A site that mixes exposed hydrocarbon with polar and charged groups poses a chemical problem: a binder must cover the greasy parts while replacing the hydrogen bonds that the polar parts made with water. The bacterial regulatory protein ArsR presented such a surface to a 93-residue helical minibinder. All structures and binding effects described here were computed and would need confirming by experiment.

Target sequence: MQMEERLAKIFKALAHPIRVKIVEKLSEGEKCVCELLEFVEYSQPNLSQHLKILKEAGIIEHRKIGQNIHYRIKNDIIKNILFGAKDLILQIHEFERM

Starting binder, the first lead: GPEEVDEIIEKALEELEELIQKFIEENAGLSEEEIQKKGEKVLDKFIKNNIEAFKAYFSDDDDDDDLDEMIFVLREWVKFRIRKFKKKKRKKQ

Predicted starting complex, target first:
Amino acid sequence: MQMEERLAKIFKALAHPIRVKIVEKLSEGEKCVCELLEFVEYSQPNLSQHLKILKEAGIIEHRKIGQNIHYRIKNDIIKNILFGAKDLILQIHEFERM
Amino acid sequence: GPEEVDEIIEKALEELEELIQKFIEENAGLSEEEIQKKGEKVLDKFIKNNIEAFKAYFSDDDDDDDLDEMIFVLREWVKFRIRKFKKKKRKKQ
């Protein structure tokens, strides 16, 4: 797989507000499914599809702890990507106010 | 193809959301414990009716847990929806 295709897979996985929220919360530490549901306050039943997309992109991983499933960031470098995107958004907003 | 399977799953999950919302509204007068017990049965029937689509959504790959993971997440989601409904009802009293 070419580097550009690998990069596109990462950005496609982040191209949804719910998946951004999931990654931001998992950046605080490992979470179980119930914690993700409470925190995201998500009314739709497609959390598993969002988690699958993030897992296939290599952004998160899961593990079983007893009868529960927990999720975590696979590599903390993803935090830098989100921070850079937020910083860019803030700079765009400041130019619009000028 | 894979895009057709994704569309089938998306439609099935939209149906589940509508089914659970209607179920909660129809049973709003019951205790949380009763709604949770009935909700498990509603989800079990939904899973049974859609099991072949869910199996097709997960390829036969190295991760045999994907279907079990999806089912676990759906159970937690149903529990969460019922819990949120009952919390809203208590706050309005």
């Amino acid at each position: 797989m070419q580097m550009e295709e690998r990069l596109a897979k990462i950005f496609k996985a982040l191209a949804h507000p719910i998946r951004v929220k999931i990654v931001e919360k998992l950046s605080e530490g490992e979470k179980c499914v119930c914690e993700l549901l409470e925190f995201v306050e998500y009314s739709q039943p497609n959390l598993s599809q969002h988690l699958k997309i993030l897992k296939e992109a290599g952004i998160i991983e899961h593990r079983k702890i007893g009868q529960n499933i927990h999720y975590r960031i696979k590599n903390d470098i993803i935090k830098n990507i989100l921070f850079g995107a937020k910083d860019l958004i803030l700079q765009i907003h400041e130019f619009e106010r000028m | 193809g894979p895009e057709e399977v994704d569309e089938i799953i998306e439609k099935a999950l939209e149906e589940l959301e509508e089914l659970i919302q209607k179920f909660i509204e129809e049973n709003a007068g019951l205790s949380e414990e009763e709604i949770q017990k009935k909700g498990e049965k509603v989800l079990d029937k939904f899973i049974k009716n859609n099991i072949e689509a869910f199996k097709a959504y997960f390829s036969d790959d190295d991760d045999d847990d994907d279907l079990d993971e999806m089912i676990f997440v759906l159970r937690e989601w149903v529990k969460f929806r019922i819990r949120k409904f009952k919390k809203k009802k208590r706050k309005k009293q």

The first variant put I9V+E17D+F72Y+W77Y on the binder; predicted affinity roughly matched the current lead, which was retained. Tyr72 added hydrogen bonds to target Asn68 and the Ile69 backbone, while Tyr77 lost tryptophan's bonds to the target backbone at Ser43 and Gln44. Gains and losses may have cancelled. The shorter Val9 and Asp17 kept their predecessors' contacts.

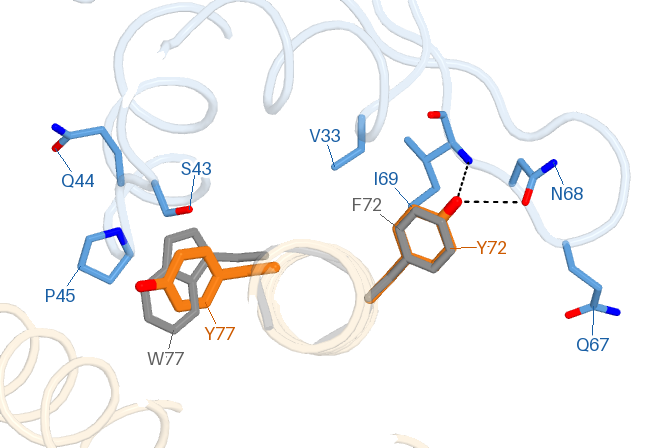
W77Y and F72Y beside target Ser43, Gln44 and Asn68, with old side chains gray, new ones orange and target residues blue. These views use one predicted model apiece and draw its polar contacts as dashes; only those that persist from model to model count as bonds in the text.

With F72L+W77Q, the binder was predicted to bind less readily. Phe72 had covered target Val33, Asn68 and Ile69, whereas leucine reached only Ile69. Gln77 left tryptophan's seat on the target's Ser43–Pro45 loop for Leu37 and Leu47. Broad aromatic rings probably fitted these surfaces better.

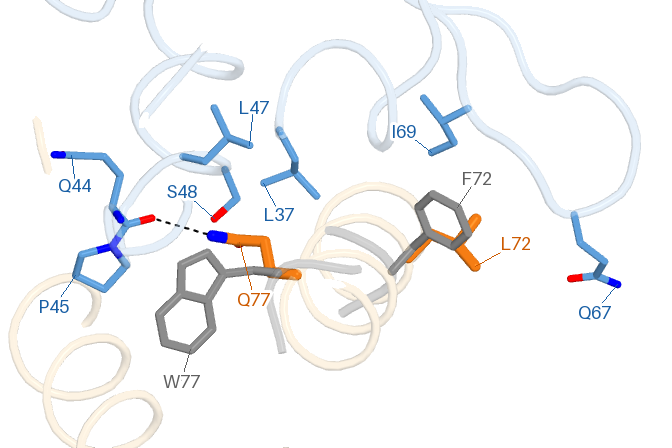
W77Q and F72L with target Leu37, Gln44, Leu47 and Ile69.

For D6L+E10R+E17N+D65E, the binding outlook was likely neutral, and the lead stood. Binder positions 6 and 10 had little contact to lose, and Asn17 still lay against target Pro45. Glu65 traded a salt bridge with target Lys64 for a hydrogen bond to His62, suggesting a tolerant rim.

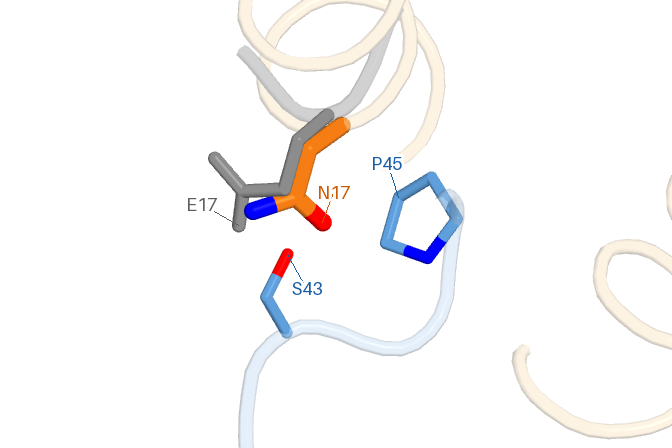
E17N beside target Ser43 and Pro45.

Variant Y57Q+E76P+F80L lowered predicted affinity sharply. Gln57 lost tyrosine's contact with target Lys52, Pro76 shifted from target Val33 to Cys34 and Leu37, and Leu80 kept target Leu37 but left Glu38 and Glu41. Proline lacks the amide hydrogen a helix needs and may have distorted the binder's third helix, though its effect was not isolated.

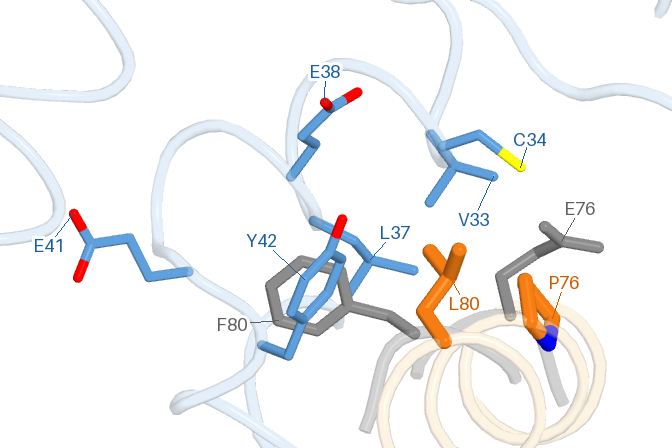
F80L and E76P with target Val33, Cys34, Leu37 and Glu38.

Carrying F54L+F72Y, the binder was expected to bind more readily, and it became the current lead. Tyr72 preserved the ring's contacts and added a hydrogen bond to target Asn68, a plausible benefit on a partly polar patch. Position 54 had no lasting target contact before or after, but leucine may have resettled the binder's second helix, where Tyr57 and Phe58 now reached target Gln49.

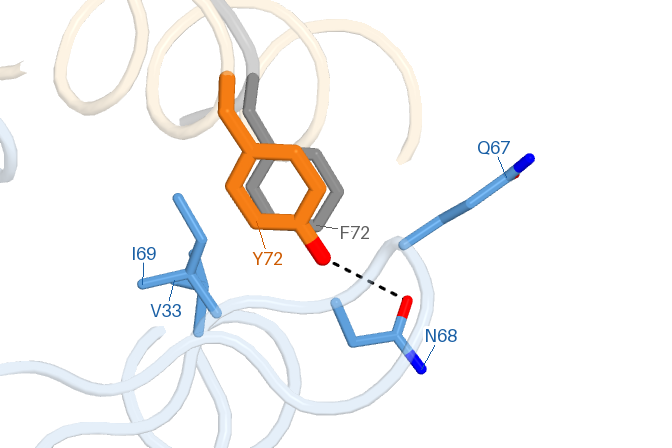
F72Y among target Val33, Asn68 and Ile69.

The computed outlook for E69L+V73K+W77F was strongly negative. No reliable bound arrangement emerged, so only the old contacts offered clues. Leucine could not reproduce Glu69's salt bridge to target Lys55 or its hydrogen bonds to His62 and Tyr71, nor could phenylalanine donate Trp77's hydrogen bond. Lysine brought charge where Val73 had nestled among target Val33, Leu47 and Leu51.

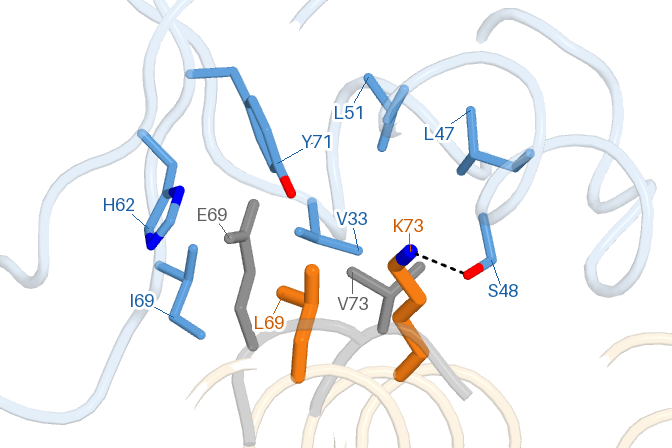
V73K and E69L with target Val33, Leu47, Leu51 and Tyr71.

Variant M70I+R81S+K84Y decreased modelled affinity. Ile70 kept methionine's contact with target Ser48 but not Lys52. Ser81 lost arginine's hydrogen bond to the target's Ser43 backbone, and Tyr84 gave up a salt bridge to target Glu41. Long, basic side chains seemed better able to reach this acidic edge.

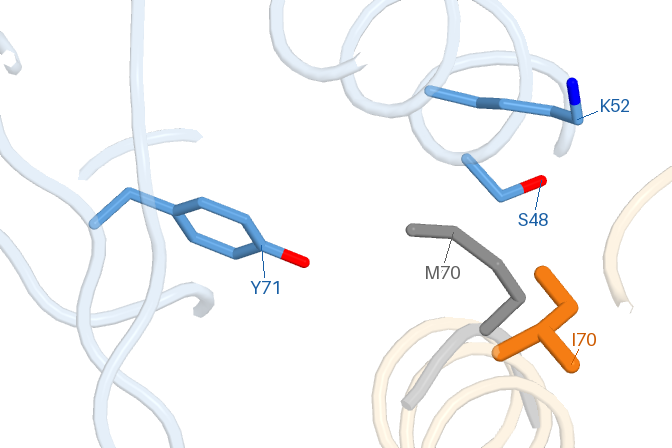
M70I near target Ser48, Lys52 and Tyr71.

With F58L+M70I+L74M+R81E, the binder was predicted to engage ArsR less readily. Phe58 had spanned target Ser48, Gln49 and Lys52, but leucine only grazed Lys52. Ile70 again lost target Lys52, Met74 found no stable partner, and Glu81 could not donate arginine's hydrogen bond to target Ser43. Thinner coverage was a likely cause.

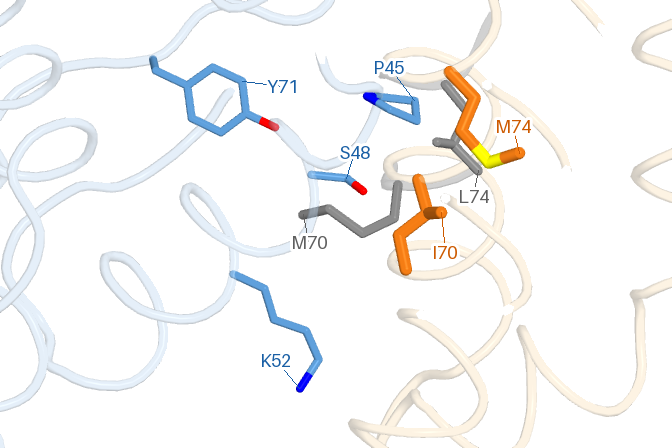
M70I and L74M with target Pro45, Ser48 and Lys52.

For I9V+F58Y, the binding outlook was likely negative. Val9, like isoleucine, only brushed target Gln49. Tyr58 gained a hydrogen bond to target Ser48 but lost the ring's contact with Gln49. A hydroxyl must shed water to enter an interface, and this bond may not have repaid that cost.

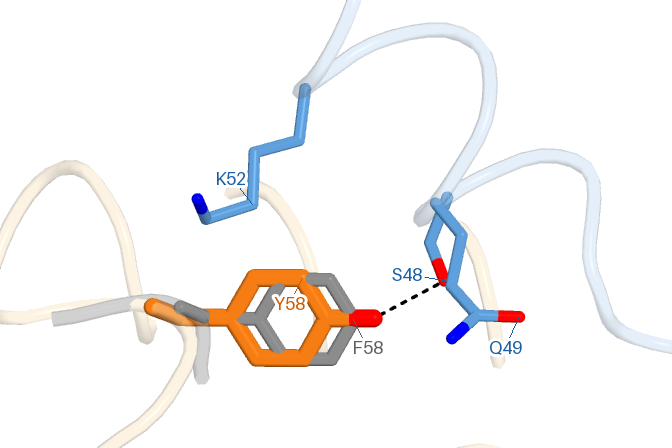
F58Y beside target Ser48, Gln49 and Lys52.

Variant D6Q+E17D+M70A+K87E increased predicted affinity and became the current lead. Ala70 replaced methionine's packing with a backbone hydrogen bond to target Ser48, perhaps by allowing a closer approach. Asp17 stayed on target Pro45, Gln6 skimmed target Gln49, and binder Arg83 regained a salt bridge to target Glu38. Glu87 sat unfavorably near that same carboxylate, so not every mutation carried forward necessarily helped.

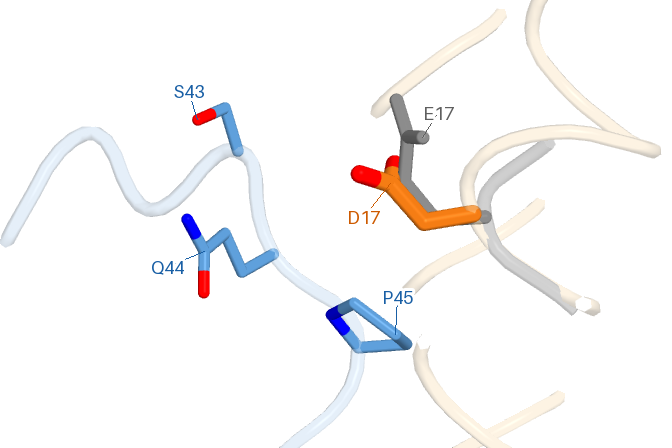
E17D alongside target Ser43, Gln44 and Pro45.

Given Y72M+R81H+R83V, the binder was expected to bind less readily. Met72 lost tyrosine's contact with target Val33 and its hydrogen bond to Asn68. His81 scarcely reached target Ser43, and Val83 could not pair with target Glu38. Each mutation removed a polar interaction, so any could have contributed.

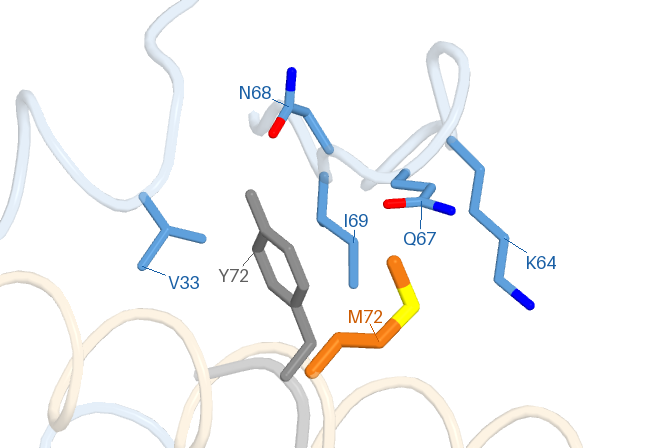
Y72M with target Val33, Gln67, Asn68 and Ile69.

The computed outlook for I9H+E10H+D17K+E76Y was strongly negative. Yet His9 pressed closer to target Gln49, Lys17 added target Gln44 and Tyr76 added target Cys34, while His10 stayed clear. Elsewhere, binder Phe58 left target Gln49, Val73 left target Leu51, and Trp77 lost its bond to target Ser43. Bulk at the rim may have unseated the center, though the contacts did not fully explain so large a drop.

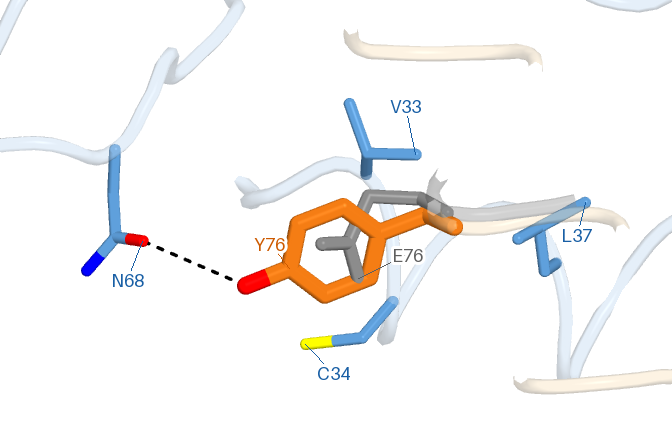
E76Y near target Val33, Cys34 and Leu37.

Variant E10F+D60R+W77Y+K84N decreased predicted affinity. Phe10 gained contact with target Asn46, and Arg60 removed a likely repulsion from target Glu56. However, Tyr77 lost tryptophan's hydrogen bonds to the target backbone, and Asn84 lost a salt bridge to target Glu38. These losses apparently weighed more.

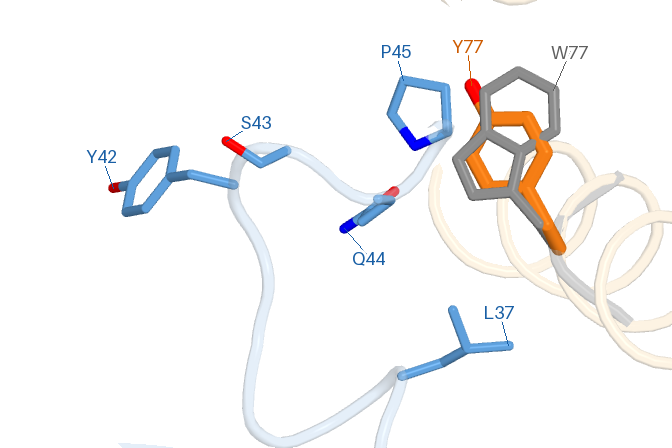
W77Y with target Leu37, Gln44 and Pro45.

With I9V+L74I+W77Y, the binder was predicted to bind more readily, making it the current lead. Val9 now rested on target Gln49, which also gained a backbone hydrogen bond with binder Gln6, while Ile74 remained marginal. Tyr77 gave up tryptophan's bonds to the target backbone but this time hydrogen-bonded to Ser43, still covering Gln44 and Pro45. Both I9V and W77Y had appeared in discarded variants, so their value probably depended on the surrounding sequence.

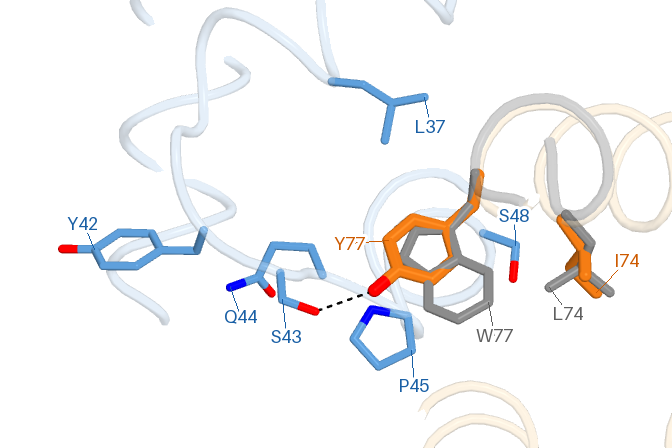
W77Y and L74I beside target Ser43, Pro45 and Ser48.

For E10Y+E14R+E69K+V73E, the binding outlook was likely negative. Lys69 put a positive charge beside target Lys55, where glutamate had formed a salt bridge. Glu73 hydrogen-bonded to target Tyr71 but left Leu47, and burying its carboxylate among hydrophobic residues was probably costly. Tyr10 swapped a backbone hydrogen bond with target Asn46 for packing, and Arg14 stayed peripheral.

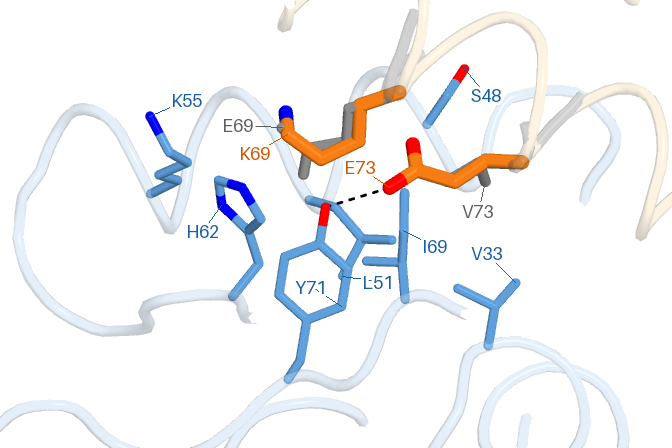
V73E and E69K with target Val33, Leu51, Lys55 and Tyr71.

Variant D17Y+F58Q+E69H+Y72M greatly decreased predicted affinity and yielded no trustworthy model of the complex. In the lead, Asp17 had hydrogen-bonded to target Ser43, Phe58 had covered target Ser48, Gln49 and Lys52, Glu69 had paired with target Lys55, and Tyr72 had bonded to target Asn68. Disturbing all three binder helices at once presumably left too little to hold the interface.

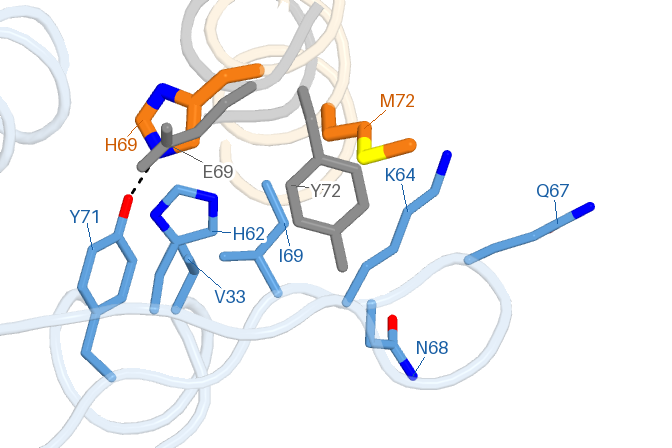
E69H and Y72M with target His62, Asn68, Ile69 and Tyr71.

The best design overall therefore carried D6Q+I9V+E17D+F54L+M70A+F72Y+L74I+W77Y+K87E. It was predicted to bind far better than the starting binder, with a confidently modelled interface.

Final sequence: GPEEVQEIVEKALEELDELIQKFIEENAGLSEEEIQKKGEKVLDKFIKNNIEALKAYFSDDDDDDDLDEAIYVIREYVKFRIRKFKEKKRKKQ

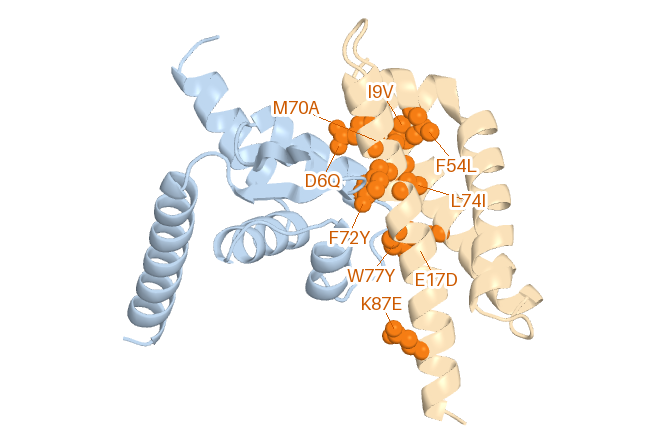
The final complex, with the target pale blue, the binder pale orange and side chains that differ from the start as orange spheres.

The predictions favored a binder centered on its third helix, although mutations always came in groups and individual roles remained inferences. That helix offered a small hydrophobic Val73 to target Val33, Leu47 and Leu51, and an acidic Glu69 to target Lys55 and Tyr71. Aromatic side chains able to hydrogen-bond suited binder position 72, against target Asn68 and Ile69, and position 77, against the target's Ser43–Pro45 loop. Alanine sufficed at binder position 70.

Around that core, the favored designs kept Phe58 and Tyr57 over target Gln49 and Lys52, Phe80 on target Leu37, Arg81 reaching target Ser43, and basic residues at 83 and 84 facing target Glu38. The predictions disfavored variants that put charge at binder position 73, removed the acid at 69, stripped the rings from 58, 72 or 77, added a hydroxyl at 58, replaced Arg81, or placed proline or a bulky ring at 76.